# Mutating an antibody Fv against a bacterial mycoredoxin

The starting design is an antibody Fv, with VH and VL domains, that sits across helices and neighbouring loops of a bacterial mycoredoxin.

Target sequence: MSEEIIMYGTTWCPDCYRAKSFLKSRGISFKWIDIAVDPAATTEVERINKGNRSVPTIVFPDGSILVEPSNSELEKKLQSGT

Starting design: VH: QVQLVQSGAEVKKPGASVKVSCKASGYPNKDFYITWVRQAPGQGLEWMGWIDSFNGKANYAQRLQGRVTMTTDTSTSTAYMELRSLRSDDTAVYYCARGTGEDDDDDDIFLDPWGQGTLVTVSS VL: DIQMTQSPSSLSASVGDRVTITCRASQSIDEFLNWYQQKPGKAPKLLISAASNLHSGVPSRFSGSGSGTDFTLTISSLQPDDFATYYCQQIYSKEFTFGQGTKLEIK

Backbone model:
Amino acid sequence: MSEEIIMYGTTWCPDCYRAKSFLKSRGISFKWIDIAVDPAATTEVERINKGNRSVPTIVFPDGSILVEPSNSELEKKLQSGT
Amino acid sequence: QVQLVQSGAEVKKPGASVKVSCKASGYPNKDFYITWVRQAPGQGLEWMGWIDSFNGKANYAQRLQGRVTMTTDTSTSTAYMELRSLRSDDTAVYYCARGTGEDDDDDDIFLDPWGQGTLVTVSS
Amino acid sequence: DIQMTQSPSSLSASVGDRVTITCRASQSIDEFLNWYQQKPGKAPKLLISAASNLHSGVPSRFSGSGSGTDFTLTISSLQPDDFATYYCQQIYSKEFTFGQGTKLEIK
């Protein structure tokens, strides 16, 4: 099992930029995967999202997943796991 | 150098629809992100939404929800914005702008370049 | 939704003046703030991204600062080309709202 947060996204995605910057500003480390250049990762995102390329898709160490979250939704998730 | 060229000015009656196009030129790029912004005469900039061609995802301003549709045609590098049920207060210049970000340690996103604007006039 | 309030709404200044324009967010937006310049009849032009990053080709007399809720655009020595309307934009939330604009006029 992964001990780190995994974020799937693309480099031009505004929601990915926002989520990435939010985690960085709180000192939270994560693994970034650019699915636009990784066909296997694109397939995994589509599997998680029932065929959709929904980004960001964020996988947490407890196995829970947030898809296209707001910063408020991210904050709530991080607070519940603190 | 990427340029965004928009379709020409439109005159519409209340209740009609308008569809504005935004064609990227310079480099063929299958995947792009386009933001739409409008500006009523003498007013400020109003963000309308964006469309990501990679996944077909669009995100719209809440007060336009239900009246706006943004689409792309990656084969022609063209984005479209359709606004339905037009009202006189929809009279504005409509801009498209390409979202971009730096690839290095600065993960900032901004709008550059912008299209030339498309005037849509809604009059009864 | 995050409201962006610019101050002042307009100001008059002379060539050579130092000009300061502020932008206030209704909640913290970290550094997710861009500044644009718009001249009449033209599309906006990016000046500053991420609150303080000067965009390529923008004169060094422009600078940005701030984080959280309070942001400042500064022109250190006003030039004739700088008379325009200036907008801030937040990209923190899902709706990338603009400030109402600040019109900078020649005195």
């Amino acid at each position: 099992m992964s001990e780190e947060i995994i974020m799937y996204g693309t480099t031009w995605c505004p929601d990915c930029y926002r989520a990435k910057s939010f985690l960085k500003s709180r000192g939270i480390s994560f693994k970034w995967i650019d699915i636009a250049v990784d066909p296997a990762a694109t397939t995994e995102v589509e599997r998680i999202n029932k065929g959709n390329r929904s980004v960001p898709t964020i996988v947490f160490p407890d196995g829970s997943i947030l898809v296209e979250p707001s910063n408020s939704e991210l904050e709530k998730k991080l607070q519940s796991g603190t | 150098q990427v340029q965004l060229v928009q379709s020409g000015a439109e005159v519409k009656k209340p209740g009609a629809s308008v569809k504005v196009s935004c064609k990227a030129s310079g480099y063929p790029n299958k995947d792009f992100y386009i933001t739409w912004v409008r500006q009523a005469p003498g007013q400020g900039l109003e963000w309308m939404g964006w469309i990501d061609s990679f996944n077909g995802k669009a995100n719209y301003a809440q007060r336009l929800q239900g009246r706006v549709t943004m689409t792309t045609d990656t084969s022609t590098s063209t984005a479209y914005m359709e606004l339905r049920s037009l009202r006189s207060d929809d009279t504005a210049v409509y801009y498209c702008a390409r979202g971009t970000g730096e690839d290095d340690d600065d993960d900032d996103i901004f709008l550059d370049p912008w299209g030339q604007g498309t005037l849509v006039t809604v009059s009864s | 939704d995050i409201q962006m309030t610019q101050s002042p709404s307009s100001l008059s200044a002379s060539v050579g003046d130092r000009v300061t324009i502020t932008c206030r967010a209704s909640q913290s937006i970290d550094e997710f703030l861009n500044w644009y310049q718009q001249k009449p009849g033209k599309a906006p032009k990016l000046l500053i991204s991420a609150a303080s990053n000067l965009h390529s080709g923008v004169p060094s007399r422009f600078s940005g600062s701030g984080s959280g809720t309070d942001f400042t655009l500064t022109i250190s020595s006003l030039q004739p080309d700088d008379f325009a309307t200036y907008y801030c934009q937040q990209i923190y939330s899902k709706e990338f709202t603009f400030g109402q604009g600040t019109k900078l006029e020649i005195k």

Numbering is sequential along each chain. Binder residues carry a VH or VL label, and unlabelled residues belong to the target. All structures and binding outcomes here are computational predictions, and none has been measured.

VH Tyr33 and VH Trp50 cover the patch formed by Trp12 and Pro14, while VH Phe54 lies among the loop residues Thr10, Trp12, Ile35, Ala36 and Arg53. VH Ile109, VL Phe32 and VL Ile91 gather around Tyr17, on a helix. Salt bridges link VH Lys57 to Asp15 and Glu68, VH Asp107 to Lys24, and VL Asp30 to Arg26.

Each mutant is built on and compared with the reference, the best design so far.

## VH Asp107 to Ser and VH Ile109 to Leu

These CDR-H3 swaps leave predicted binding essentially unchanged. VH Ser107 gives up the Lys24 salt bridge and makes a backbone hydrogen bond to Tyr17. VH Leu109 stays against Tyr17 and also reaches Pro14. Gains and losses may cancel, and the reference stands.

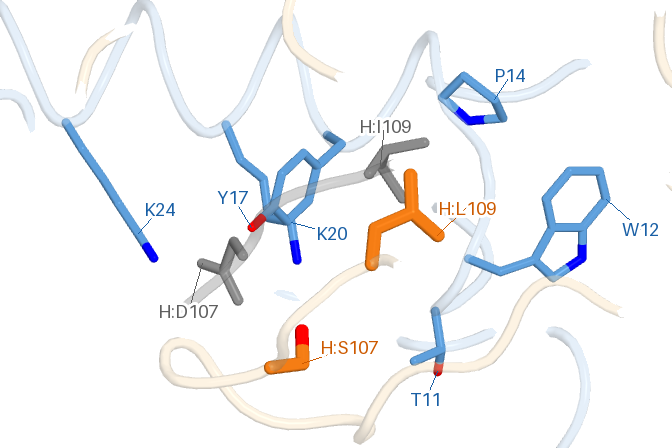
VH Asp107 to Ser and VH Ile109 to Leu near Pro14, Tyr17 and Lys24, with old side chains gray, new ones orange and target residues blue. In every panel, a dashed line is a polar contact in that particular model; the text follows the consensus of the predictions, so the two can differ.

## VH Asn55 to Asp and VH Asp107 to Thr

This mutant is predicted to bind far more weakly and is discarded. In the reference, VH Asn55 in CDR-H2 hydrogen-bonds to the Arg53 backbone, and VH Asp107 pairs with Lys24. Aspartate lacks asparagine's amide donor and threonine lacks a charge, but the mutant has no reliable pose, so the cause stays open.

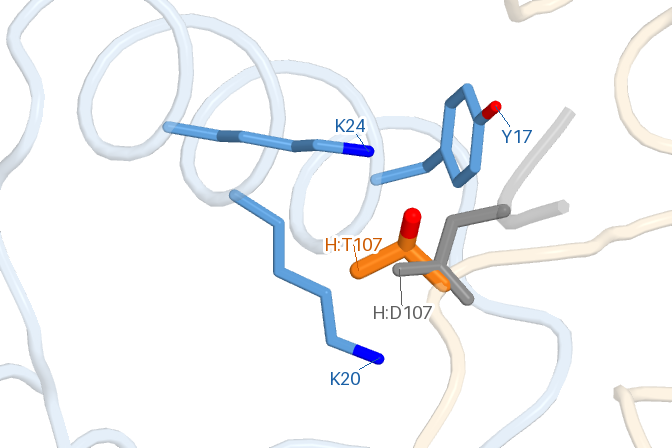
VH Asp107 to Thr beside Tyr17, Lys20 and Lys24.

## VH Phe54 to Tyr and VH Lys57 to Arg

Together, these CDR-H2 swaps are predicted to diminish binding. VH Tyr54 adds a hydrogen bond to Thr42 but loses touch with Trp12 and Ala36. VH Arg57 keeps the Glu68 salt bridge and loses the one to Asp15. Either change could be responsible, and neither is kept.

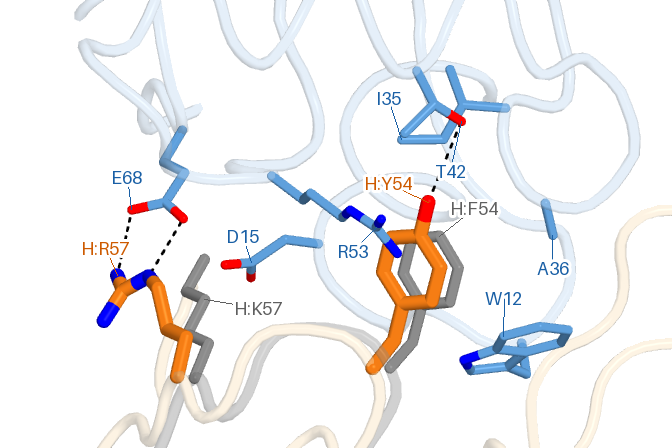
VH Phe54 to Tyr and VH Lys57 to Arg, with Trp12, Asp15, Thr42 and Glu68.

## VH Asn55 to Thr

Threonine here is predicted to boost binding, and the mutant becomes the reference. VH Thr55 still rests against Arg53, though without asparagine's hydrogen bond to its backbone, so that bond appears dispensable. Elsewhere, VL Phe32 gains contact with Arg18, and VH Asp31 leaves Trp12. The small branched side chain may let the Fv settle differently, but the local contacts do not explain the gain.

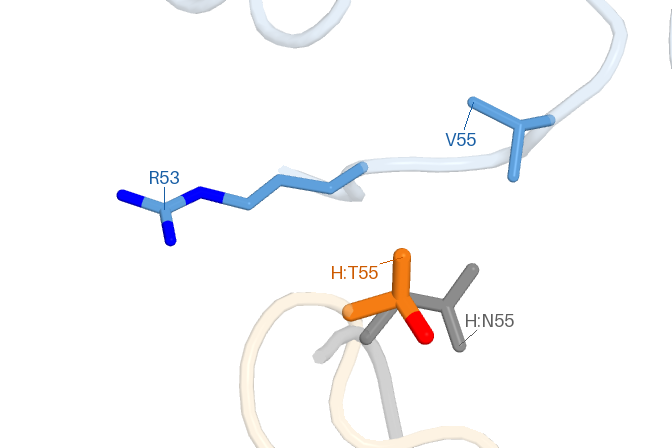
VH Asn55 to Thr next to Arg53 and Val55.

## VH Phe54 to Leu

This single swap is predicted to diminish binding sharply and is dropped. VH Phe54 lies against Thr10, Ile35, Ala36 and Arg53, and its backbone hydrogen-bonds to Arg53. With leucine, no dependable pose emerges. Leucine is also hydrophobic, which suggests that these loops need the breadth and flatness of a ring.

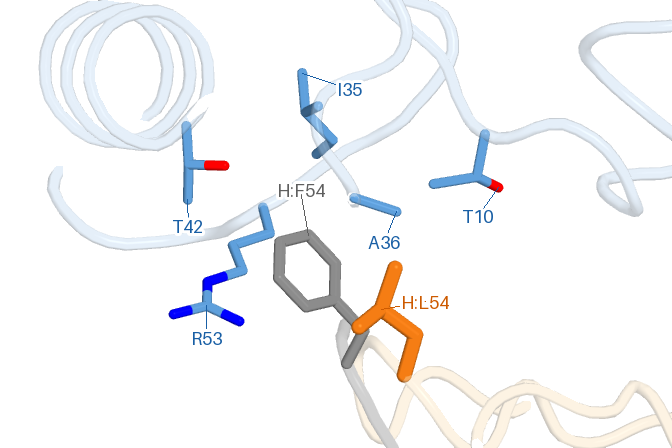
VH Phe54 to Leu among Thr10, Ile35, Ala36 and Arg53.

## VH Asp103 to Glu and VL Ala50 to Tyr

Weaker binding is predicted for this pair, so the reference stays. VH Asp103 in CDR-H3 touches Trp32 and sits near the like-charged Asp34, while VL Ala50 in CDR-L2 grazes Tyr17. Neither replacement holds a steady target contact. VL Phe32 also loses Arg18, although VH gains contacts with Cys13, Asp15 and Val55. The larger side chains may shift the fit.

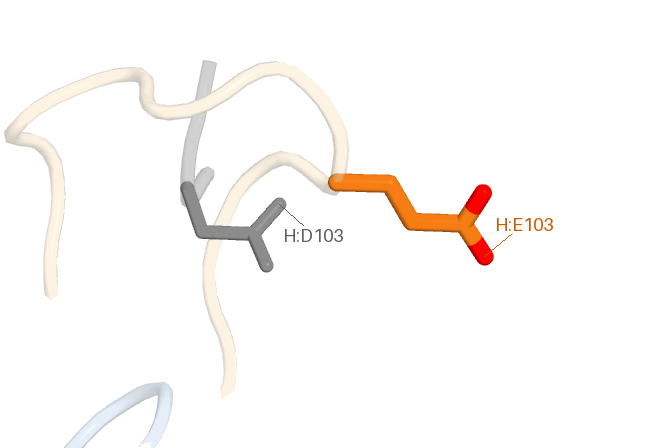
VH Asp103 to Glu, with the old binder overlaid on the new pose and no target residue close enough to draw.

## VH Gly101 to Gln and VH Asp103 to Glu

Predicted binding holds roughly level, and neither swap is adopted. VH Gln101 settles against Thr11, which glycine only brushes, and VH Glu103 again loses Trp32. This hints that VL Tyr50 caused the previous decline, unless the glutamine is masking a cost here.

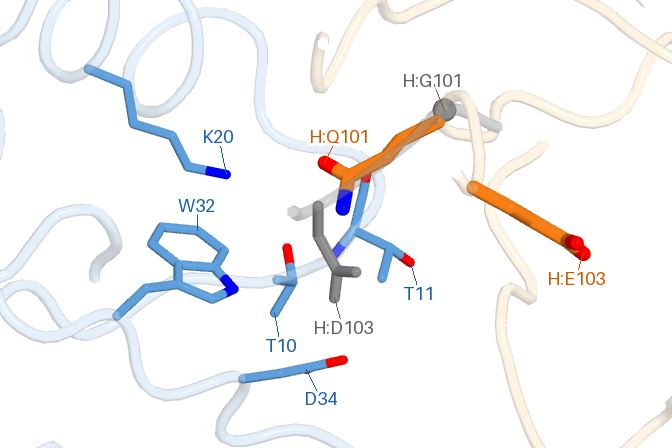
VH Gly101 to Gln and VH Asp103 to Glu, with Thr11, Trp32 and Asp34.

## VH Glu102 to Ser and VL Phe32 to Ile

This mutant is predicted to bind more tightly, and both swaps enter the reference. In CDR-L1, VL Ile32 retains Tyr17 and Arg18 but no longer touches Ser21, which now hydrogen-bonds to VL Asp30. VL Tyr92 also comes to rest against Arg18. A less bulky side chain may let these neighbours approach the helix. VH position 102 has no steady target contact before or after, yet removing a charge from the very acidic CDR-H3 could also contribute.

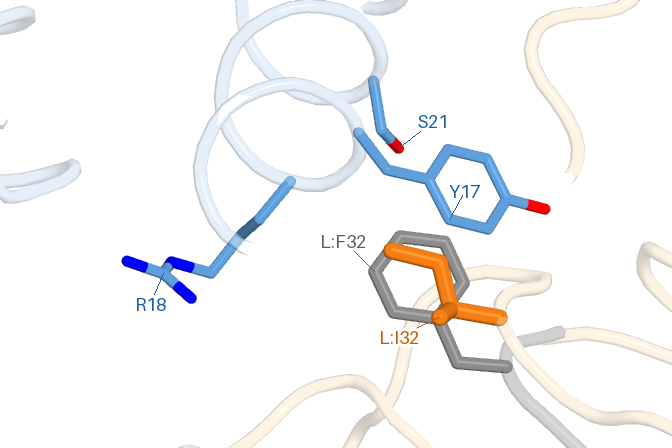
VL Phe32 to Ile against Tyr17, Arg18 and Ser21.

## VH Phe54 to Val and VH Asp108 to Ser

The pair is predicted to bind much more weakly and is set aside. VH Val54 keeps Thr10, Ala36 and the backbone hydrogen bond to Arg53, but no longer packs against Ile35 or Arg53. VH position 108 only skims Tyr17 in either form. Given the leucine result, the missing ring is the likelier cause.

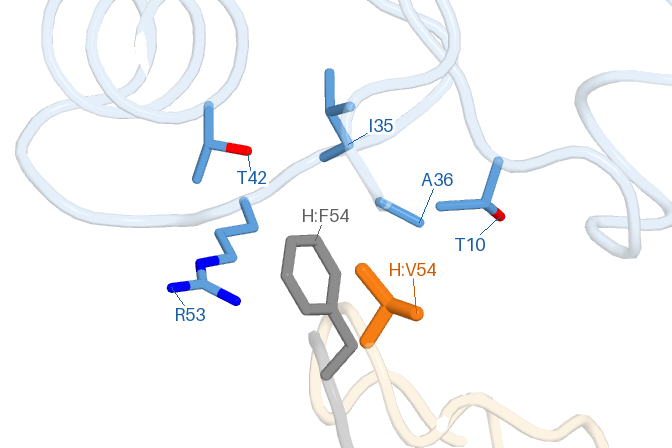
VH Phe54 to Val among Thr10, Ile35, Ala36 and Arg53.

## VL Ile32 to Val

Shortening this side chain is predicted to diminish binding, so isoleucine stays. VL Val32 touches Tyr17 but loses Arg18, and VL Tyr92 loses both its packing against Arg18 and its hydrogen bond to Asn71. Isoleucine's extra carbon seems to help hold this cluster together.

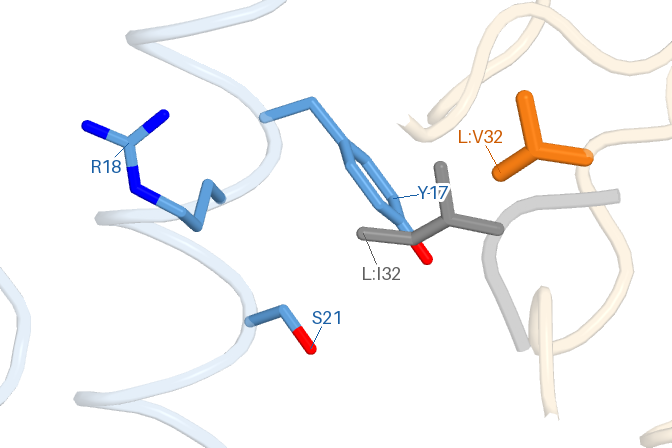
VL Ile32 to Val beside Tyr17, Arg18 and Ser21.

## VH Ile109 to Met

With methionine, the Fv is predicted to bind more weakly, and the swap is not kept. VH Met109 preserves isoleucine's contacts with Trp12, Pro14 and Tyr17 and adds Cys13, so lost contacts are not the explanation. Perhaps this surface prefers a compact, branched side chain to a long, flexible one, which would also fit the tolerated leucine mutant.

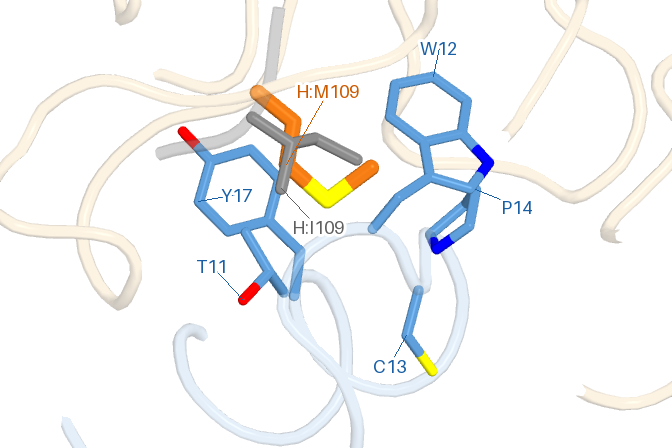
VH Ile109 to Met near Trp12, Cys13, Pro14 and Tyr17.

## VL Ile32 to Trp and VL Tyr92 to Gly

These swaps are predicted to diminish binding and go no further. VL Trp32 still meets Tyr17 and Arg18, but the hydrogen bond between VL Asp30 and Ser21 disappears. In CDR-L3, VL Gly92 keeps a backbone hydrogen bond to Arg18 while losing tyrosine's packing there and its bond to Asn71. Crowding, the missing tyrosine or both may be at fault.

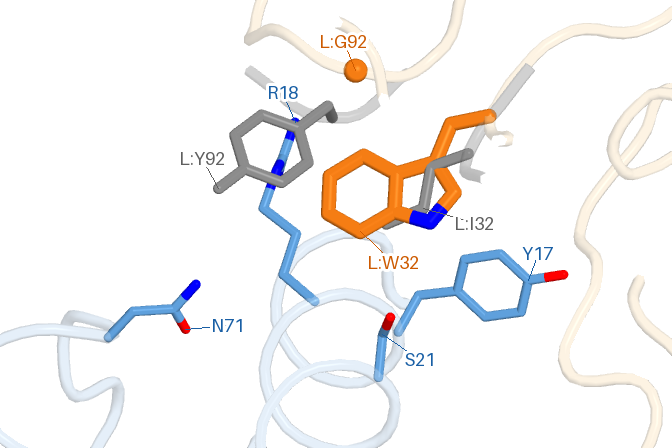
VL Ile32 to Trp and VL Tyr92 to Gly, with Tyr17, Arg18, Ser21 and Asn71.

## VH Asp52 to Gln and VL Ile32 to Phe

The mutant is predicted to bind more weakly, leaving the reference in place. VH Asp52 in CDR-H2 only grazes Trp12, whereas glutamine hydrogen-bonds to Thr10 and the Trp12 backbone. VL Phe32 regains Ser21, but VL Tyr92 loses its packing against Arg18 and its bond to Asn71. This fits a preference for isoleucine, although the glutamine's effect cannot be separated.

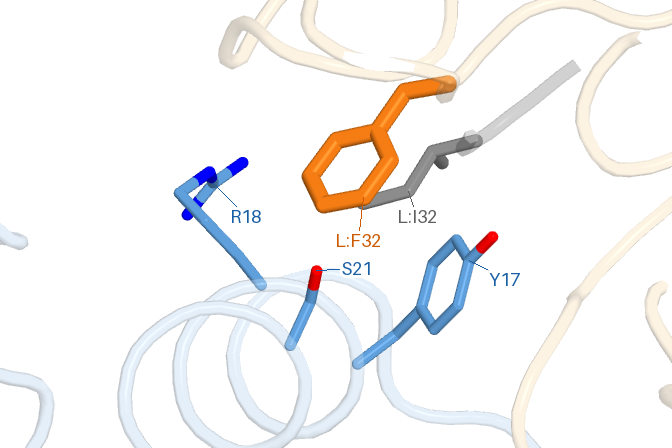
VL Ile32 to Phe against Tyr17, Arg18 and Ser21.

## VH Lys30 to Pro

Proline makes little difference to predicted binding and is not carried forward. Neither residue at this CDR-H1 position touches the target steadily, which probably explains the tolerance.

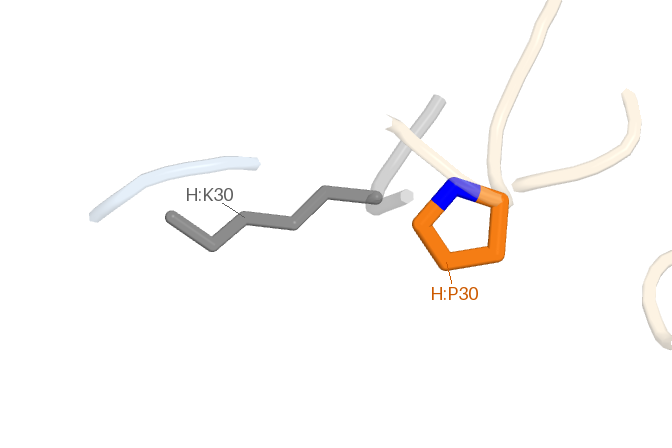
VH Lys30 to Pro, with the old binder overlaid on the new pose and no target residue near enough to show.

## VH Asp31 to Tyr and VH Tyr33 to Ala

These CDR-H1 swaps are predicted to boost binding, making this mutant the reference. VH position 31 trades a glancing contact with Ala36 for one with Arg53, and VH Ala33 touches Trp12 as tyrosine does. Alanine may leave more room for the bulky tryptophan, but the contacts reveal no clear cause, and neither swap is tested alone.

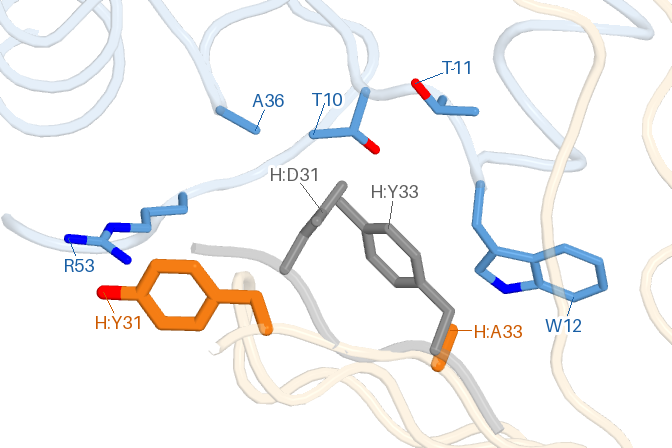
VH Asp31 to Tyr and VH Tyr33 to Ala near Trp12, Ala36 and Arg53.

## VH Phe54 to Tyr and VL Phe96 to Val

Predicted binding stays about the same, and so does the reference. VH Tyr54 loses Thr10 but hydrogen-bonds to Thr42 and the Ile35 backbone. In CDR-L3, VL Val96 loses phenylalanine's contacts with Trp12 and Pro14. Elsewhere, VH Lys57 leaves Asp15, and VL Ile32 leaves Tyr17 and Arg18. New hydrogen bonds may offset these losses, so tyrosine can evidently be accommodated in some settings.

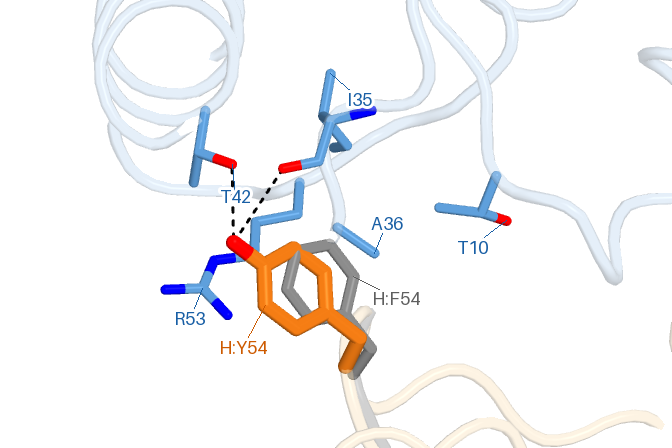
VH Phe54 to Tyr among Thr10, Ile35, Thr42 and Arg53.

## The final design

The best design carries VH Asp31 to Tyr, VH Tyr33 to Ala, VH Asn55 to Thr, VH Glu102 to Ser and VL Phe32 to Ile. It is predicted to bind far more tightly than the starting design, with a confidently modelled interface.

Final design: VH: QVQLVQSGAEVKKPGASVKVSCKASGYPNKYFAITWVRQAPGQGLEWMGWIDSFTGKANYAQRLQGRVTMTTDTSTSTAYMELRSLRSDDTAVYYCARGTGSDDDDDDIFLDPWGQGTLVTVSS VL: DIQMTQSPSSLSASVGDRVTITCRASQSIDEILNWYQQKPGKAPKLLISAASNLHSGVPSRFSGSGSGTDFTLTISSLQPDDFATYYCQQIYSKEFTFGQGTKLEIK

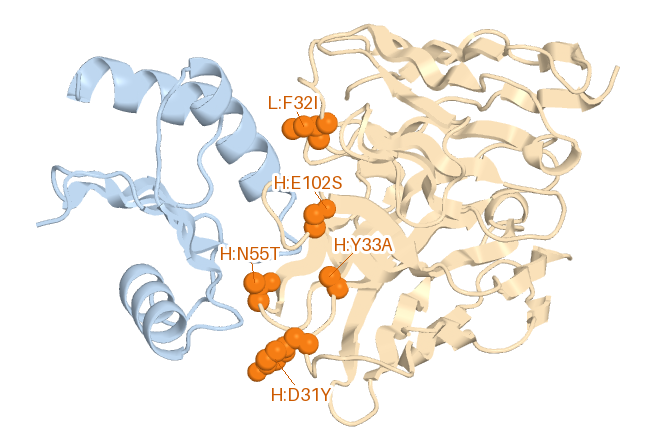
The whole final complex, with the target pale blue, the binder pale orange and side chains that differ from the start as orange spheres.

## What this target wants from a binder

The predictions favor an aromatic ring at VH position 54, against Thr10, Ile35, Ala36 and Arg53, with threonine beside it at VH position 55. They favor branched hydrophobic side chains around Tyr17, notably VH Ile109 and VL Ile32, with VL Tyr92 reaching Arg18 and Asn71. Trp12 and Pro14 take a largely nonpolar cover, supplied by VH Ala33, VH Trp50, VH Ile109, VH Leu111 and VL Phe96.

The best model also matches charges: VH Lys57 pairs with Asp15 and Glu68, VL Lys94 with Asp15, and VH Asp107 with Lys20 and Lys24. None of these salt bridges is tested in isolation.

The predictions argue against leucine or valine at VH position 54, methionine at VH position 109 and valine at VL position 32. Less certainly, they also disfavor large aromatic side chains at VL position 32.